User: The target is a DUF2267 domain-containing protein from Alphaproteobacteria.

Target sequence: MSTGLAVFDTTVQETNTWLKLIEQRLPPCDRGDAYSALRGVLHVLRDHLPQEAVLSLSAQLPMLVRGFVLEGWRPADNAPRIRDPEAFIEAVGRKLPDRFPREPMGAVEAVFQVLAEQVDRDEVDKIAGHLPAPLRTLWPAPGAASA

Starting minibinder sequence: GRRRRRALAREMRELAEEVQEAAERGDPESDEKALEFFVRFFSAADKYLQVVGPEDEEDLAEFGELVEVADEAFRRWLRRRRRRRR

Backbone model:
């Protein structure tokens, strides 16, 4: 198998791992719904994080996930940080399909938990610092549950 | 289909050269152009994967090689850019 095929297989496997983890946290969502949740939450983060934070996060995403995070992104047009937790959840809801089986808050929780598991802790902590304070509790604390 | 996939692969080939060159430049003025090329490259890669079928191993091998090149360039560019910014 060529190096290029191994890279392709790896990004597909990594992406499927992320989607499976999200799916497990969002019954009755299927894999397609998990994809929608991941895409929607990451697009809201992308649009409301500083450009440096978006780029640093994207470097730690599976290649396929990085691709759809950066697709359509206009870095010069990034909006200010969302300070209101309900506004953040509503923004995610607008990115989800009309037939999404769960509430937008569920999508946010599932994706944040998977990000906290899969991305370096220092990077997760930096992203959390740009979120409305009540949403920071959705990220597991270092070494202990934040519940 | 295959025709769209080949067009995306051509775009990725062209952008791979641009992103490698951008990653090697050291000045802040080039960072805006570099960002544009990286965004376009990874956007094209995402669209490619949306239309790829399993039937053509040669196309998938080239895709993987281009993505690896761009990923290495992207990581190197980010490290240099972060050192220039605070």
């Amino acid at each position: 198998m060529s190096t290029g095929l191994a890279v392709f297989d790896t990004t597909v496997q990594e992406t499927n791992t992320w989607l499976k983890l999200i799916e497990q946290r969002l019954p009755p969502c299927d894999r397609g719904d998990a994809y929608s949740a991941l895409r929607g939450v990451l697009h809201v983060l992308r649009d409301h994080l500083p450009q440096e934070a978006v780029l640093s996060l994207s470097a730690q995403l599976p290649m396929l996930v990085r691709g759809f995070v950066l697709e359509g992104w206009r870095p010069a047009d990034n909006a200010p940080r969302i300070r209101d937790p309900e506004a953040f959840i509503e923004a995610v809801g607008r990115k989800l399909p009309d037939r999404f089986p769960r509430e937008p808050m569920g999508a946010v929780e599932a994706v944040f938990q998977v990000l906290a598991e899969q991305v370096d802790r220092d990077e997760v902590d930096k992203i959390a610092g740009h979120l409305p304070a009540p949403l920071r509790t959705l990220w597991p604390a270092p070494g202990a549950a934040s519940a | 289909g295959r025709r769209r996939r080949r067009a995306l692969a051509r775009e990725m080939r062209e952008l791979a050269e641009e992103v490698q060159e951008a990653a090697e430049r050291g000045d802040p003025e080039s960072d805006e152009k570099a960002l544009e090329f990286f965004v376009r490259f990874f956007s094209a890669a995402d669209k490619y994967l949306q239309v790829v079928g399993p039937e053509d191993e040669e196309d998938l091998a080239e895709f993987g090689e281009l993505v690896e090149v761009a990923d290495e360039a992207f990581r190197r560019w980010l490290r240099r850019r972060r050192r220039r910014r605070r």

Reply: Every structure and binding outcome here is a prediction from a computed model of the complex, not a measurement.

User: What happens when the binder's Arg85 is changed to Leu?

Reply: Arg85, at the end of the binder's third helix, rests against the target's Glu52 and forms a salt bridge with it. The variant ranks about level with the starting design, so the mutation is not kept. Leucine has no charge to pair and only grazes Glu52. The bridge seems dispensable, perhaps because the binder's Arg81 also pairs with that glutamate.

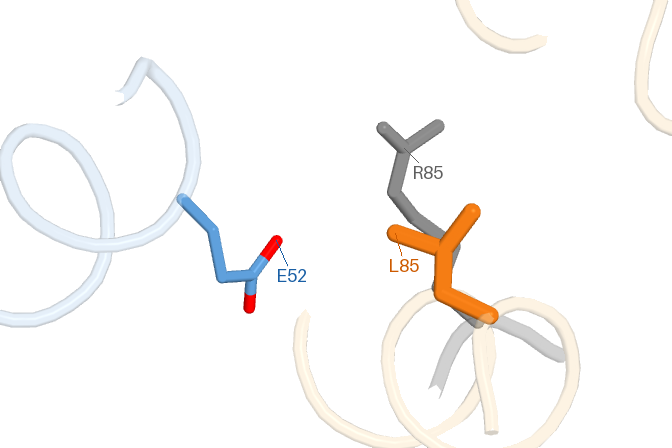
Arg85 to Leu beside the target's Glu52, with the old side chain gray, the new one orange and the target blue. Dashes in these pictures mark polar contacts in a single prediction; the discussion ignores those that don't recur across predictions.

User: What about Gly64 to Trp?

Reply: Gly64, in the binder's third helix, lightly brushes the target's Gly4 and Val7. The variant scores far below the starting design and is dropped. The models give no reliable binding pose, so new contacts cannot be read from them. A likely explanation is that the binder lies too close to the target here to fit a large ring.

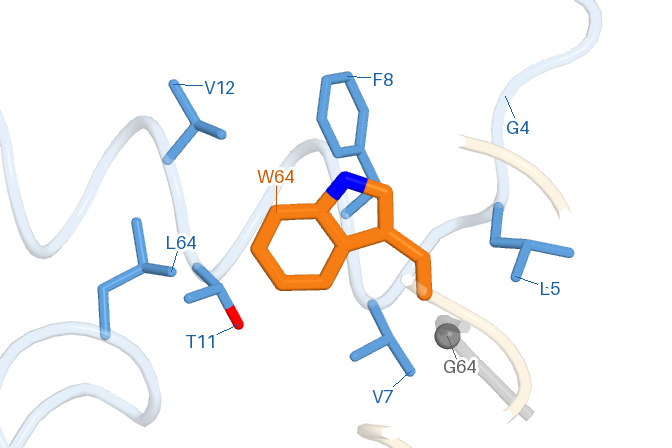
Gly64 to Trp, with target residues including Gly4, Val7, Phe8 and Thr11.

User: And Gly64 to Val, a smaller side chain at the same spot near the target's Gly4 and Val7?

Reply: This also ranks far worse than the start, again without a trustworthy pose. Valine branches right next to the backbone, so even its modest bulk may hold the helices apart. The two results suggest that glycine is useful here because it takes up so little room, and it stays.

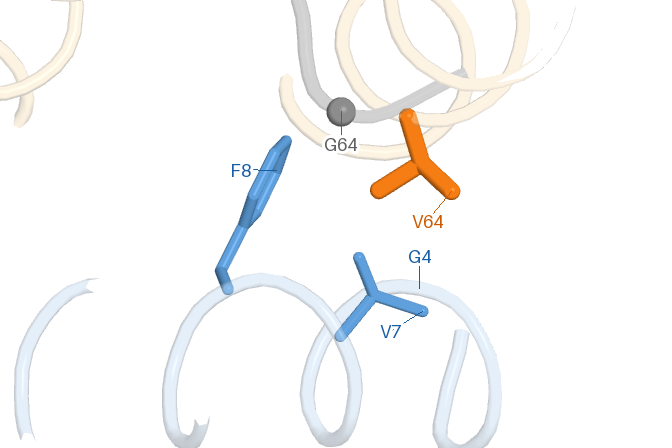
Gly64 to Val near the target's Gly4, Val7 and Phe8.

User: How does Glu68 to Tyr do together with Asp71 to Thr?

Reply: Both sit in the binder's third helix. Glu68 lies against the target's Val7, while Asp71 touches the target's Met63 and forms a salt bridge with its Arg66. The predicted effect is negative, and the starting design remains the best design so far. The pose is uncertain. Threonine cannot supply the charge that pairs with Arg66, and tyrosine may crowd Val7, but neither mutation can be blamed alone.

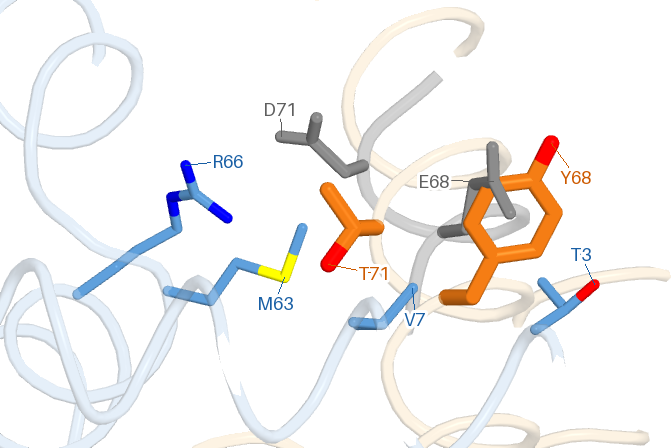
Glu68 to Tyr and Asp71 to Thr, with the target's Thr3, Val7, Met63 and Arg66.

User: What does Asp46 to Ala do?

Reply: Asp46, in the binder's second helix, sits against the target's Gly67 and Phe68. The modelled interaction gets stronger, making this the best design so far. Alanine keeps the Gly67 contact. Elsewhere, the binder's Lys47 gains a salt bridge with the target's Glu71, Val39 reaches the target's Leu70, and Val67 reaches its Val7, though the binder's Phe63 leaves the target's Phe8. A small, neutral, helix-friendly residue probably suits this spot better than a carboxylate, which is costly to bury and lies near the acidic Glu71.

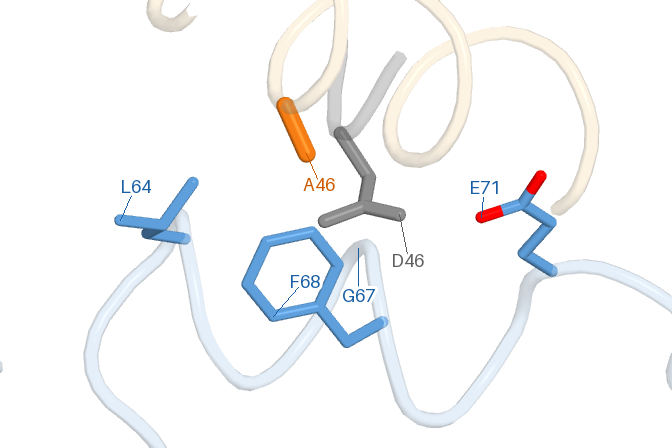
Asp46 to Ala among the target's Leu64, Gly67, Phe68 and Glu71.

User: With Ala46 in place, what about Ser43 to Asn plus Glu68 to Pro?

Reply: Ser43, in the binder's second helix, touches the target's Glu71, and Glu68 touches the target's Val7. The pair ranks worse than the best design so far and is set aside. Asn43 keeps its contact and adds a hydrogen bond to the backbone of the target's Gly67. Pro68 still meets Val7, but the binder's Lys47 loses its salt bridge. Proline interrupts a helix's backbone hydrogen bonds, which makes it a plausible cause, although this variant cannot separate the two mutations.

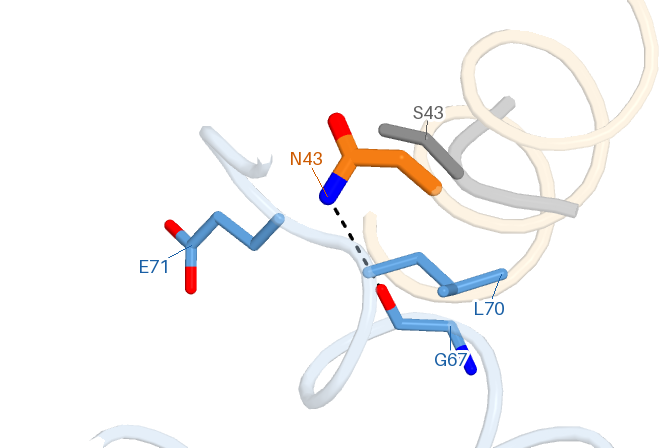
Ser43 to Asn beside the target's Gly67, Leu70 and Glu71.

User: What comes of Phe74 to His with Leu78 to Ile?

Reply: In the binder's third helix, Phe74 nestles among the target's Leu55, Ala59 and Arg66, and Leu78 also leans on Leu55. The modelled interaction gets weaker, so neither is adopted. His74 still touches Ala59 and forms hydrogen bonds to Arg66 and the backbone of Leu55, while Ile78 shifts to the target's Ser56. The new polar contacts apparently do not repay the lost hydrophobic packing on Leu55, a loss to which both mutations may contribute.

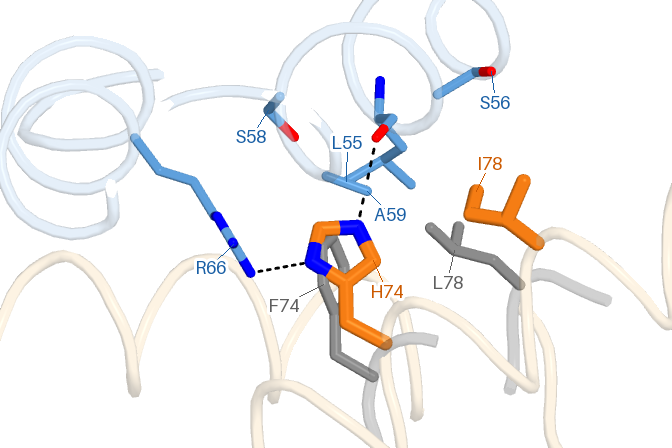
Phe74 to His and Leu78 to Ile, with the target's Leu55, Ser56, Ser58, Ala59 and Arg66.

User: How about combining Gly64 to Trp and Asp71 to Thr on the Ala46 design?

Reply: Here the binder's Gly64 still skims the target's Gly4 and Val7, and Asp71 pairs with the target's Arg66. The variant scores far below the best design so far and is discarded. No dependable pose emerges. Tryptophan at 64 causes a large drop by itself in the starting design, so crowding could explain this result too, leaving the effect of Thr71 unknown.

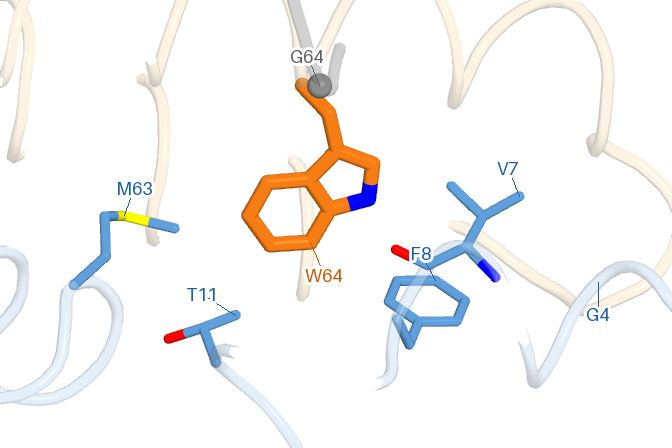
Gly64 to Trp, with the target's Gly4, Val7, Phe8, Thr11 and Met63.

User: And Phe63 to Tyr along with Phe74 to Leu?

Reply: The binder's Phe63, in the third helix, contacts the target's Val7 and Met63, while Phe74 contacts the target's Leu55, Ala59 and Arg66. The predicted effect is roughly neutral, and both phenylalanines stay. Tyr63 makes only faint contact with the same partners. Leu74 holds on to Ala59, and the binder's Leu78 picks up the target's Ser56. Leucine may preserve enough hydrophobic bulk at 74, though the two mutations could also be offsetting each other.

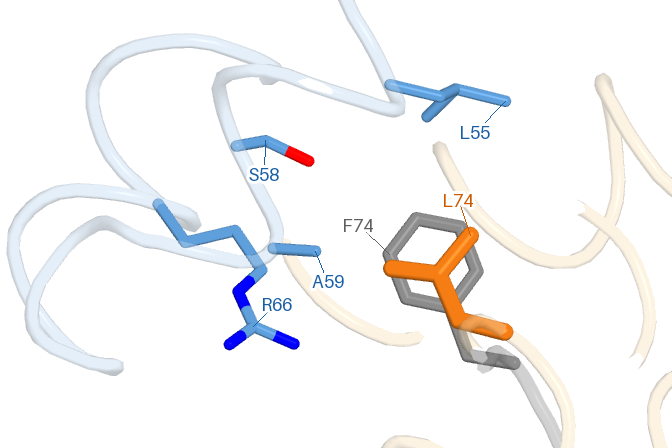
Phe74 to Leu near the target's Leu55, Ser58, Ala59 and Arg66.

User: Does Asp27 to Thr matter?

Reply: Asp27 lies in a binder loop and has no lasting contact with the target. The ranking is essentially unchanged, and the mutation is left out. Threonine makes no steady contact either, so the position is probably too far from the interface to have much influence.

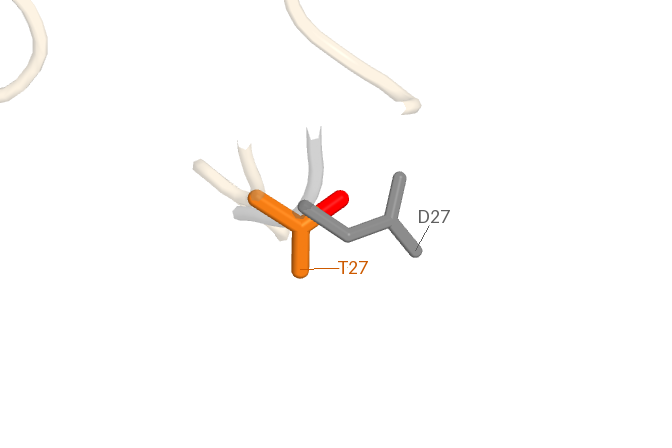
Asp27 to Thr, with no target residue near enough to be drawn.

User: What about Leu60 to Ser?

Reply: Leu60, early in the binder's third helix, rests on the target's Gly4, Leu5 and Phe8. The variant scores about the same as the best design so far and does not replace it. Serine retains only Phe8. Meanwhile the binder's Phe63 regains the target's Phe8 and Glu68 forms a hydrogen bond to the target's Ser2, although the Lys47 salt bridge goes. Small rearrangements may make up for the missing leucine.

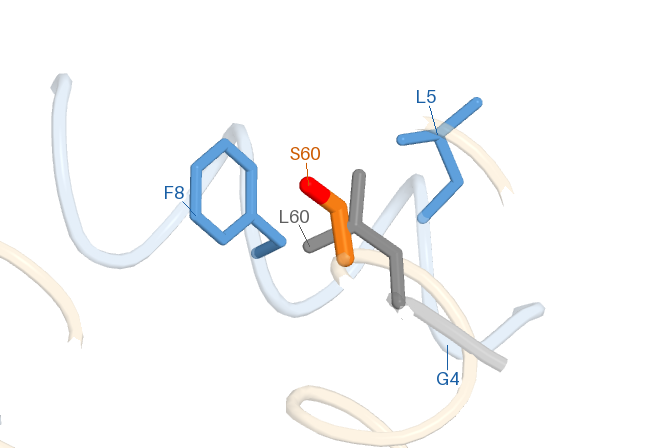
Leu60 to Ser beside the target's Gly4, Leu5 and Phe8.

User: What happens with Phe63 to Trp?

Reply: In the best design so far, the binder's Phe63 lies against the target's Val7 and Met63. The variant ranks better and is carried forward. Tryptophan keeps both partners and extends to the target's Phe8 and Thr11. Its broader ring probably covers this mostly hydrophobic patch more fully, whereas tyrosine adds only a polar hydroxyl. Binder positions 63 and 64 are neighbors, yet they seem to have very different amounts of room.

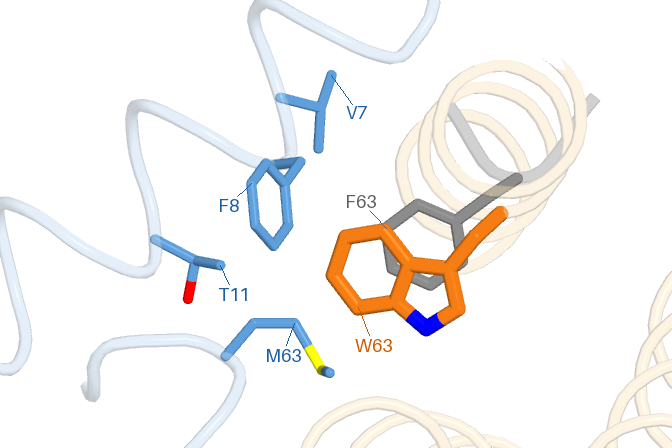
Phe63 to Trp among the target's Val7, Phe8, Thr11 and Met63.

User: On the design with Ala46 and Trp63, how do Leu35 to Ile and Arg75 to Lys fare?

Reply: Leu35, in the binder's second helix, touches the target's Leu55 and Pro75. The binder's Arg75, in the third helix, forms a hydrogen bond to the backbone of the target's Ala59 and sits near the target's Arg66, another positive charge. The predicted effect is positive, so both mutations join the best design so far. Ile35 keeps only Leu55. Lys75 rests against Ala59 without the hydrogen bond and is still close to Arg66. These contacts do not explain the gain, and neither mutation can be credited alone.

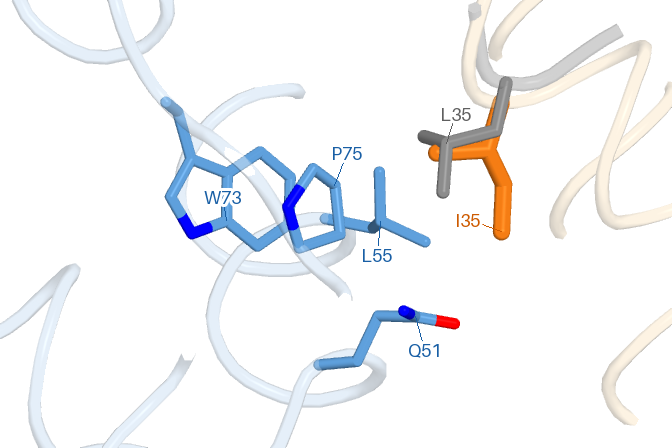
Leu35 to Ile, with the target's Gln51, Leu55, Trp73 and Pro75.

User: What about Leu49 to Val?

Reply: Leu49, in the binder's second helix, meets the target's Phe8 and Leu64. The modelled interaction holds about steady, and leucine is retained. Valine reaches the same partners, which suggests that a somewhat smaller hydrophobic residue serves equally well.

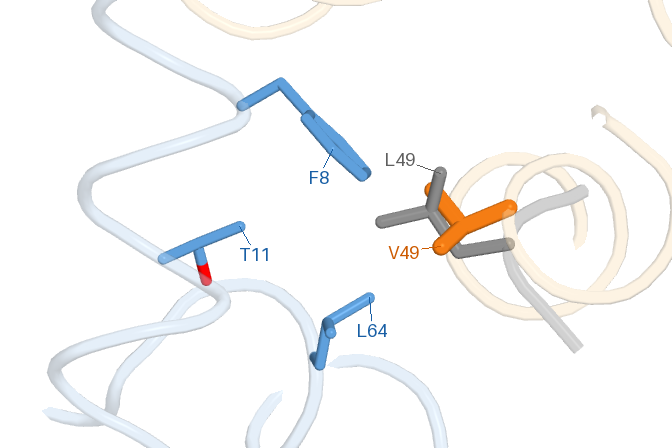
Leu49 to Val near the target's Phe8, Thr11 and Leu64.

User: And Phe74 to Ser?

Reply: The binder's Phe74 still sits among the target's Leu55, Ala59 and Arg66. The variant ranks far worse than the best design so far and is rejected. Serine loses Leu55 and Ala59 and scarcely reaches Arg66. This mutation isolates the position, and it fits the paired variants, where leucine is tolerated and histidine accompanies a decline. The site appears to need a sizeable hydrophobic side chain.

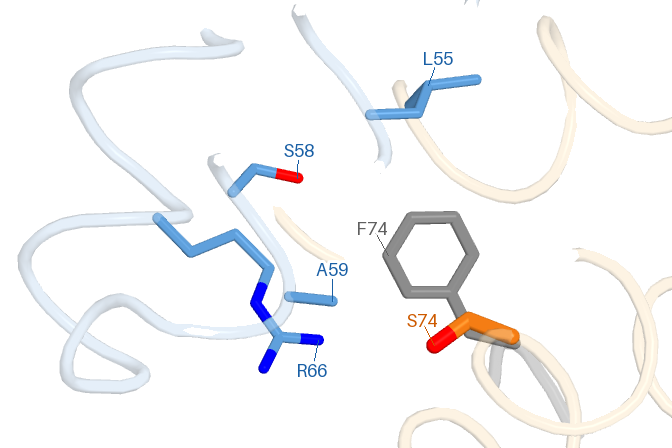
Phe74 to Ser, with the target's Leu55, Ser58, Ala59 and Arg66.

User: What does Leu49 to Val do together with Ala61 to Glu?

Reply: The binder's Leu49 contacts the target's Phe8 and Leu64, and Ala61, in the third helix, contacts the target's Leu5. The pair scores on a par with the best design so far and is not taken up. Val49 keeps its partners and Glu61 forms a hydrogen bond to the backbone of Leu5, while the binder's Trp63 loses the target's Thr11. Since Val49 alone is neutral, Glu61 seems to add little overall.

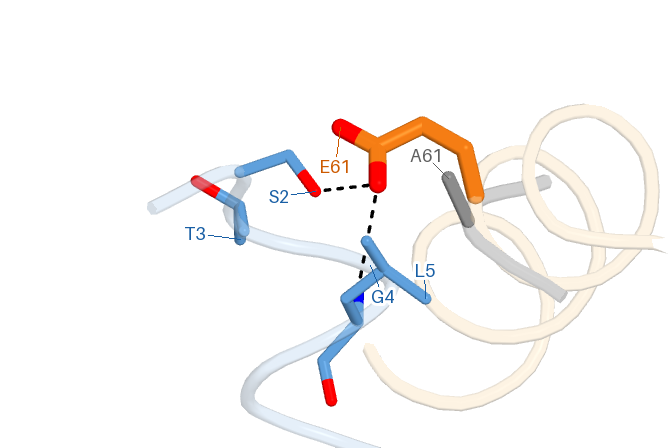
Ala61 to Glu beside the target's Ser2, Thr3, Gly4 and Leu5.

User: Which design is best overall?

Reply: The one carrying Asp46 to Ala, Phe63 to Trp, Leu35 to Ile and Arg75 to Lys. It ranks far better than the start, and its interface is predicted with confidence.

Final sequence: GRRRRRALAREMRELAEEVQEAAERGDPESDEKAIEFFVRFFSAAAKYLQVVGPEDEEDLAEWGELVEVADEAFKRWLRRRRRRRR

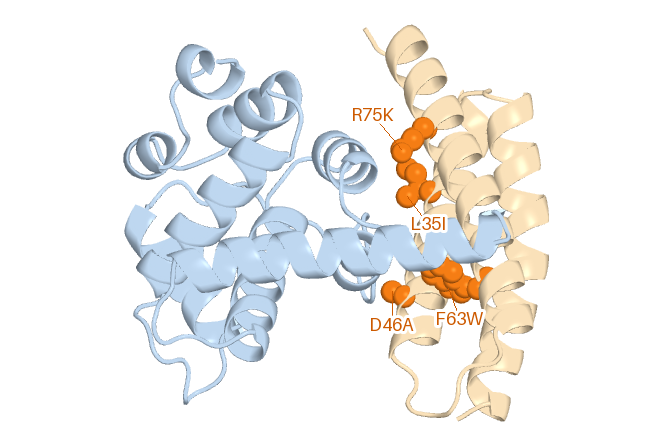
The whole final complex, with the target pale blue, the binder pale orange and the side chains that differ from the start as orange spheres.

User: What does this target want from a binder?

Reply: The predictions favor a largely hydrophobic face formed by the binder's second and third helices. Binder position 74 needs a substantial nonpolar side chain, such as Phe, against the target's Leu55, Ala59 and Arg66. Position 63 does best with Trp spanning the target's Val7, Phe8, Thr11 and Met63. Around these, the binder's Val39, Phe42, Leu49, Trp77 and Leu78 extend the modelled packing, and Ile35 and Lys75 are favored as a pair.

Small residues matter too: the models prefer Ala to Asp at binder position 46, opposite the target's Gly67, and Gly at 64, opposite its Gly4 and Val7. Keeping Asp71 paired with the target's Arg66 is prudent, though it is never changed alone. Binder positions 27, 49, 60, 61 and 85 tolerate the substitutions tried.

The predictions argue against bulk at binder position 64 and a small polar residue at 74. Less certainly, they also disfavor proline within the third helix and trading hydrophobic packing for extra hydrogen bonds.